# A minibinder against pyrimidine dimer DNA glycosylase

The binder covers a largely helical surface of pyrimidine dimer DNA glycosylase, where a patch of small and nonpolar side chains is bordered by charged residues and loops. The 66-residue starting design meets it mainly through its third helix, with further contacts from its first helix and the following loop. All structures and outcomes here come from computational prediction, and no affinity is measured.

Target sequence: MRLWHETLISDLPRQQLLGQHRECCALRGKGWNRPHATVQYVFDYSPYKLYQYHQLIMEEMKSRTYQPDERWEDPLYRGKACAPYRELEPVTPTKPIYPEHNATYLAECLENLADKGIKLSVRMKQSEKIVDNKRGYPI

Starting binder: DDRIIAILTDYLENNPDLSVAELRAMYDIADRIRRARGGGRDEDLIFLLYMLEVAIEEAEERARRQ

Computed backbone of the complex, before any changes:
Amino acid sequence: MRLWHETLISDLPRQQLLGQHRECCALRGKGWNRPHATVQYVFDYSPYKLYQYHQLIMEEMKSRTYQPDERWEDPLYRGKACAPYRELEPVTPTKPIYPEHNATYLAECLENLADKGIKLSVRMKQSEKIVDNKRGYPI
Amino acid sequence: DDRIIAILTDYLENNPDLSVAELRAMYDIADRIRRARGGGRDEDLIFLLYMLEVAIEEAEERARRQ
Repeated sequence: MRLWHETLISDLPRQQLLGQHRECCALRGKGWNRPHATVQYVFDYSPYKLYQYHQLIMEEMKSRTYQPDERWEDPLYRGKACAPYRELEPVTPTKPIYPEHNATYLAECLENLADKGIKLSVRMKQSEKIVDNKRGYPI
Repeated sequence: DDRIIAILTDYLENNPDLSVAELRAMYDIADRIRRARGGGRDEDLIFLLYMLEVAIEEAEERARRQ
């Protein structure tokens, strides 16, 4: 499990996009502050930053006509199994949302996707629009 | 046991349209392993259980819309 580099979200195949949504849901809920090697840095920041990242995922899902549960649009929501935050101070967006999402991290994500047979490297070397990831069907 | 956790994780990732019944069966297997290990020590297993809870909620919502 990992958060894909934020610049890759628009190019993720259906499985990786939907999987990332579930991972964000789990991390915002019961997974918050649980030890995990690849996402430990996420817990060093406000949960509001994870919400900002999750918004990128959900916006991409909606652009592909998926319908993520609208309750996740609330930064206080933590799923049915966790009490929502009573309050959560908004954080000014930064780019990247996580400073860890740097060039090295992007390369690591691309290598991981390549190990799965996913060839996003074509997108990186040209500005032409990629042939769309049309494997997206409604959930 | 570690193989079973990896198999369930991979199966969940590769099958976005699993039914509530299938997901609950997977949850019961994973939860049985967690309880046999004394709970809470395997972060991959714990996260798999959280992912299955989310997937079950999504599948229940799909079923209600039909």

Each round mutates the template, meaning the best binder so far, and is judged against it.

## The central helical face

Round 1 combines Y50W and E53S in the third helix. Binder Tyr50 rests against target Lys30 and Gly31, and binder Glu53 forms a salt bridge with that lysine. The variant ranks far worse. The tryptophan keeps the tyrosine's contacts and adds target Arg34, but the serine holds no partner, and binder Phe47 loses target Glu23. The missing salt bridge or the bulkier ring could be responsible.

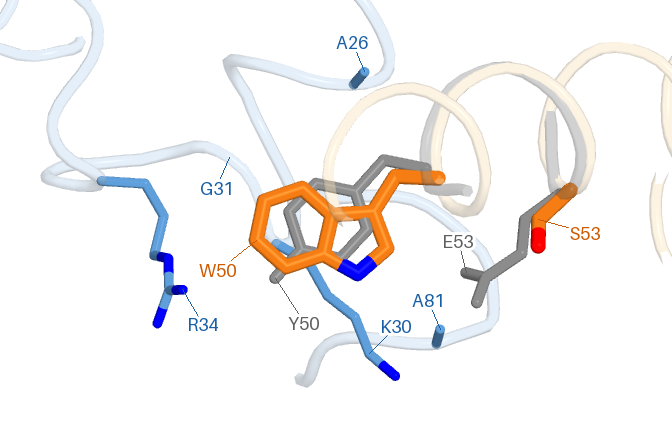
Y50W and E53S near target Lys30, Gly31 and Arg34, with old side chains gray, new ones orange and target residues blue. These views use one predicted model apiece and draw its polar contacts as dashes; the description keeps to bonds found in a majority of the models.

Round 2 makes F47M, Y50D and V54E. Besides Tyr50, this replaces binder Phe47, which touches target Met1, Glu23, Ala26 and Leu27, and binder Val54, which touches target Arg22, Cys25 and Ala26. Predicted affinity falls sharply, and the binder cannot be placed reliably. Removing two rings and adding two carboxylates probably disrupts the nonpolar center.

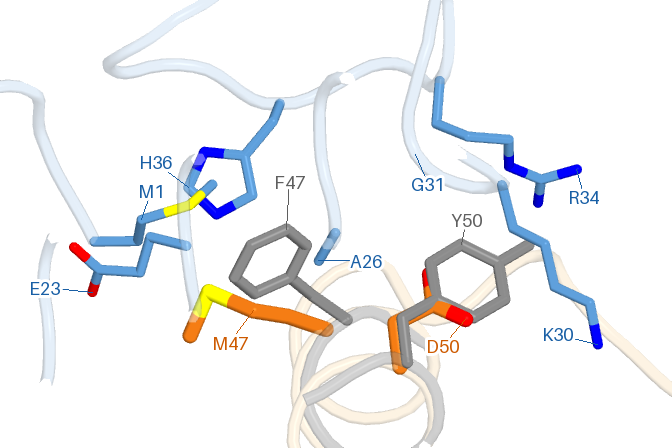
F47M and Y50D near target Ala26, Lys30 and Gly31, with the variant laid onto the earlier design's pose.

Round 3 pairs F47E, at the same aromatic position, with E58A, which removes the binder's salt bridge to target Arg22. This combination ranks much worse and yields no trustworthy complex. Burying a charge beside target Leu27 is plausibly costly, as is losing the ion pair.

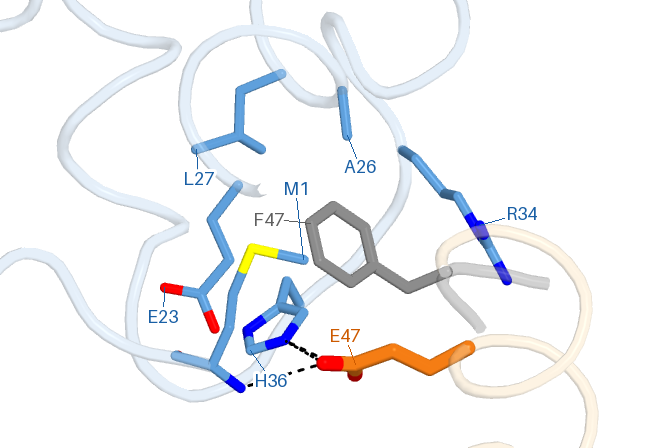
F47E near target Met1, Glu23, Ala26 and Leu27.

Round 4 introduces E43G, V54L and A55E. Binder Glu43 pairs with target Arg34 and touches Pro35, Val54 lies over target Cys25 and Ala26, and Ala55 grazes target Arg22. The mutations are expected to reduce affinity greatly. With the binding mode uncertain, crowding by leucine and a helix loosened by glycine are only possible explanations.

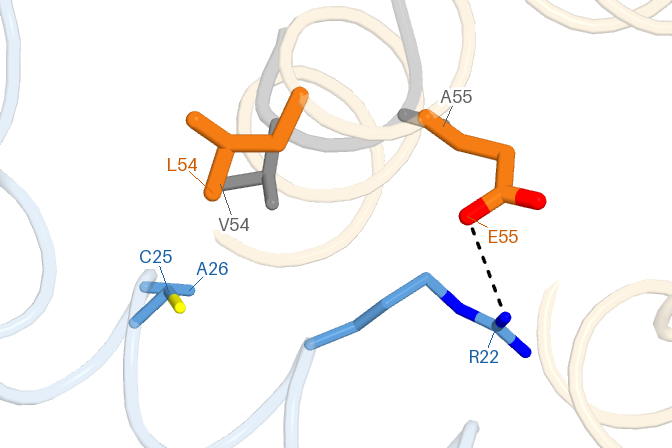
V54L and A55E near target Arg22, Cys25 and Ala26.

Round 5 tests M51W alone, where binder Met51 lies along target Arg22 and Glu23. It ranks far worse. The tryptophan retains Arg22 but loses Glu23, although binder Glu58 gains a hydrogen bond to target His21. A rigid indole probably fits this spot less well than a slender, flexible chain.

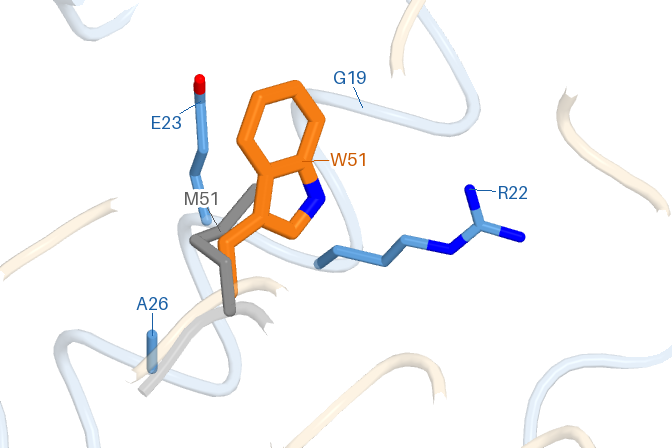
M51W near target Gly19, Arg22, Glu23 and Ala26.

## The margins of the site

Round 6 makes E61R late in the third helix, where binder Glu61 has no consistent partner. Predicted affinity rises, and the variant becomes the template. The arginine forms a salt bridge with target Glu70, touches Asp69 and hydrogen-bonds to the Gln67 backbone. Reversing the charge likely suits this acidic stretch.

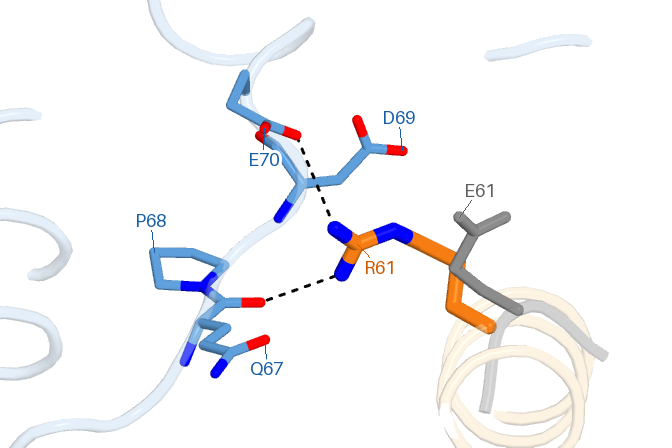
E61R beside target Gln67, Asp69 and Glu70.

Round 7 combines D17T, E43A and E58W. These binder acids, in the loop and third helix, form salt bridges with target Arg14, Arg34 and Arg22, respectively. The result ranks much worse. The threonine only brushes target Arg14, the alanine meets His36, and the tryptophan lies against target His21 and Met61. The new packing apparently fails to compensate for the lost ion pairs.

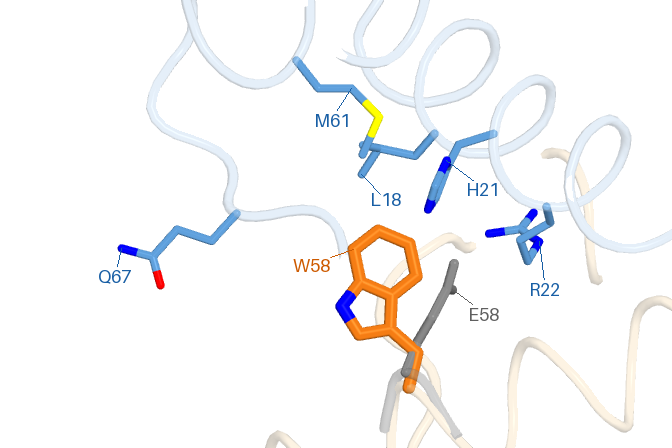
E58W near target His21, Arg22 and Met61.

Round 8 introduces N14A, G40D and E43P. Binder Asn14, in the first helix, makes a backbone hydrogen bond with target Gln15. Binder Gly40, in a loop, skims target Arg34, the salt-bridge partner of Glu43. The set is expected to enhance affinity and is carried forward.

The alanine preserves the backbone bond, while the aspartate lightly contacts target Arg34 and the proline target Pro35 and His36. Binder Asp44 gains a hydrogen bond to His36, and binder Leu12 reaches target Arg22. Proline may steady the start of the third helix, but no mutation can be credited individually.

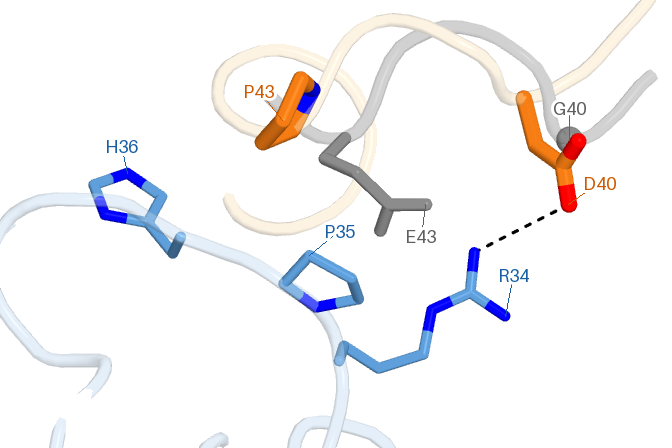
E43P and G40D near target Arg34, Pro35 and His36.

Round 9 tries E57D. Binder Glu57, in the third helix, pairs with target Arg71, touches Lys80 and sits near the similarly charged Asp69. Predicted affinity is essentially unchanged, so the template stays. The aspartate forms salt bridges with both basic residues but remains near Asp69, suggesting that either acid serves.

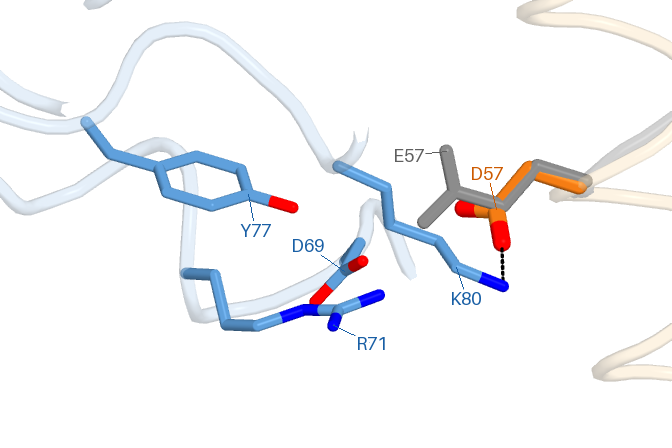
E57D among target Asp69, Arg71, Tyr77 and Lys80.

Round 10 repeats E57D alongside E13H. In the template, binder Glu13 of the first helix hydrogen-bonds to target Gln16 and pairs with Lys116. The double mutant ranks better and becomes the template.

The histidine settles against target Gly19, Arg22 and Glu23, and binder Asp57 keeps both salt bridges, now clear of target Asp69. Binder Ala14 moves its backbone bond to target Arg14, while binder Asp17 loses its salt bridge there. Since E57D alone is neutral, E13H probably drives the gain, perhaps by fitting a ring over the glycine where an acid would face Glu23.

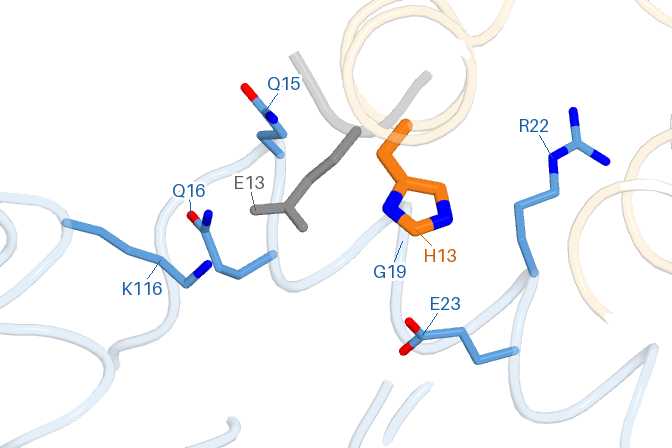
E13H near target Gln16, Gly19, Arg22, Glu23 and Lys116.

## The arginine contacts and their neighbors

Round 11 makes L12Y, P43R and E58D. Binder Leu12, in the first helix, now lacks a regular partner, and Pro43 touches target His36. Binder Glu58 pairs with target Arg22, hydrogen-bonds to Trp72 and lies against Asp69. Predicted affinity falls steeply.

The tyrosine meets target Arg22 and the arginine meets Pro35, but the aspartate only grazes target His21 and Arg22, and binder His13 loses its packing. The shorter acid may lack reach, or the tyrosine may displace the histidine.

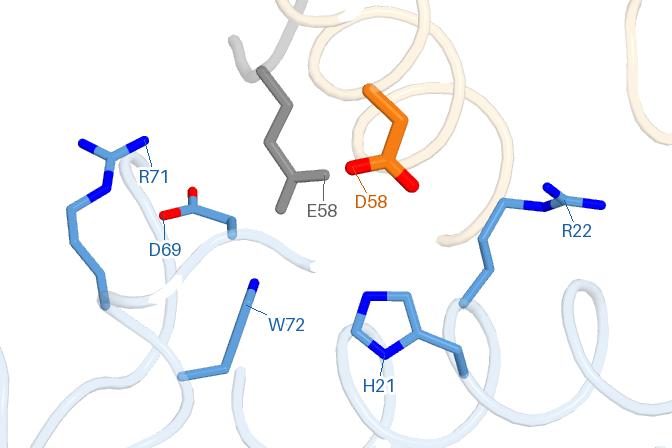
E58D near target His21, Arg22 and Trp72.

Round 12 combines D40K and D44S. Binder Asp40 now forms a salt bridge with target Arg34, and binder Asp44 hydrogen-bonds to target His36. The variant ranks about level with the template, which is retained. Neither new residue keeps a target contact, so these peripheral bonds seem to contribute little.

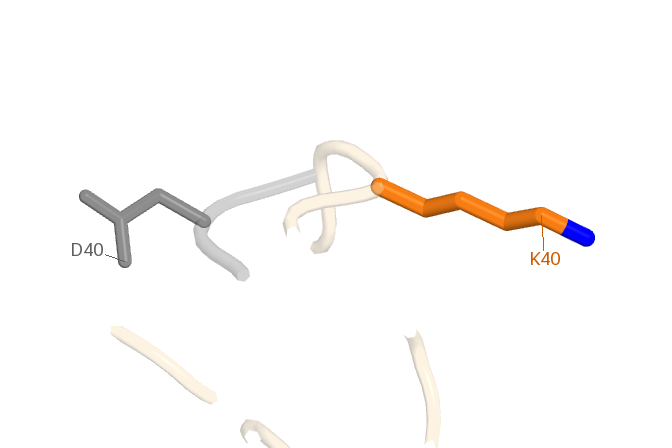
D40K, with the old binder laid onto the new pose and no target residue close enough to be drawn.

Round 13 tests R61K, where binder Arg61 pairs with target Asp69 and Glu70 and leans on Arg71. No appreciable change in affinity is predicted, and the arginine stays. Lysine gives up the packing against Arg71 but keeps both salt bridges, suggesting that positive charge is what matters.

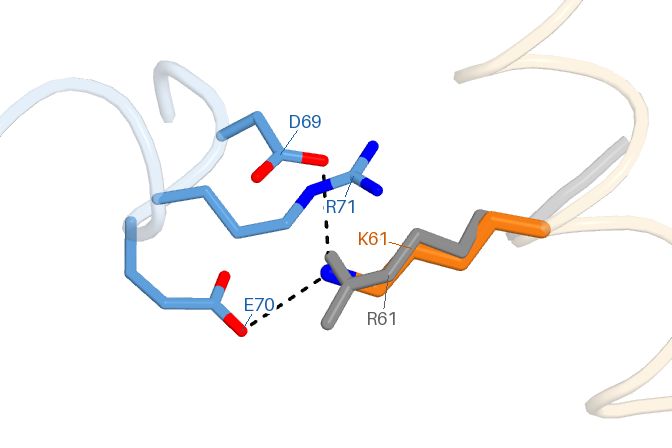
R61K beside target Asp69, Glu70 and Arg71.

Round 14 pairs A14I with Y50L. Binder Ala14 touches target Gln15 and makes a backbone bond with Arg14. Binder Tyr50 covers target Lys30 and Gly31 and now hydrogen-bonds to Arg34. The pair is expected to reduce affinity substantially.

The leucine retains only Lys30, the backbone bond shifts to Gln15, and binder His13 leaves target Arg22 and Glu23. Both the missing phenol and a repositioned first helix may contribute.

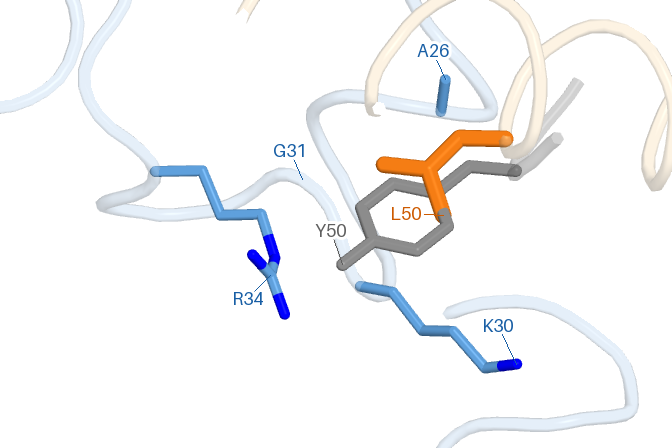
Y50L near target Lys30, Gly31 and Arg34.

Round 15 introduces D10G and E53Q. Binder Asp10, in the first helix, brushes target Gln15, while binder Glu53 pairs with target Lys30. This variant ranks far worse. The glycine still skims Gln15, but the glutamine loses the lysine, and binder His13 and Ala14 shed contacts. The lost charge echoes round 1, although glycine could also destabilize the helix.

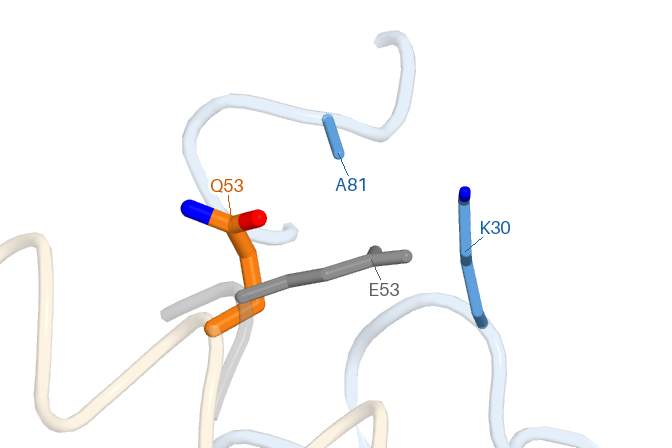
E53Q near target Lys30 and Ala81.

Round 16 makes Y50S and E58K, replacing the binder ring over target Gly31 and the binder acid that engages target Arg22 and Trp72. Predicted affinity drops markedly, with no dependable placement of the binder. Serine probably leaves a gap, and lysine would face a like charge in Arg22.

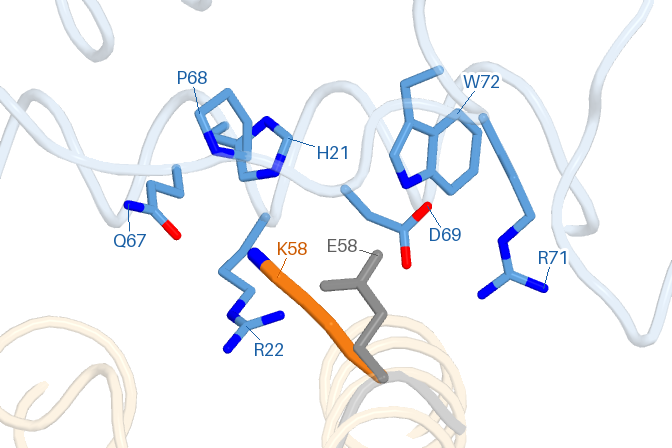
E58K near target Arg22, Asp69 and Trp72, with the variant laid onto the earlier design's pose.

## The interface as a whole

The best design is the round 10 template, carrying E13H, N14A, G40D, E43P, E57D and E61R. It ranks far better than the start, and its interface is predicted with confidence.

Final binder: DDRIIAILTDYLHANPDLSVAELRAMYDIADRIRRARGGDRDPDLIFLLYMLEVAIDEAERRARRQ

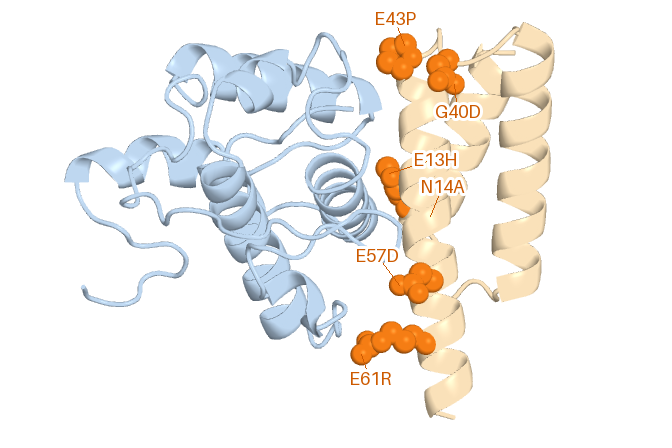
The final complex, with the target pale blue, the binder pale orange and side chains that differ from the start as orange spheres.

The predictions favor a closely fitted center on the binder's third helix: Phe47 against target Ala26 and Leu27, Tyr50 over Lys30 and Gly31, flexible Met51 along Arg22 and Glu23, and compact Val54 against Cys25. Of these, only Met51 is tested in isolation.

Around that center, they favor complementary charges. Arginine or lysine at binder position 61 faces target Asp69 and Glu70, and either acid at 57 faces target Arg71 and Lys80. Glutamates at 53 and 58 pair with target Lys30 and Arg22; every variant replacing either ranks far worse, though always with other mutations present. Histidine at binder position 13 appears to add useful packing, while positions 40 and 44 tolerate change.

The predictions argue against tryptophan at binder position 51 and, less directly, against acids or added bulk in the center, loss of either aromatic ring, and shortening or removal of the glutamates at 53 and 58.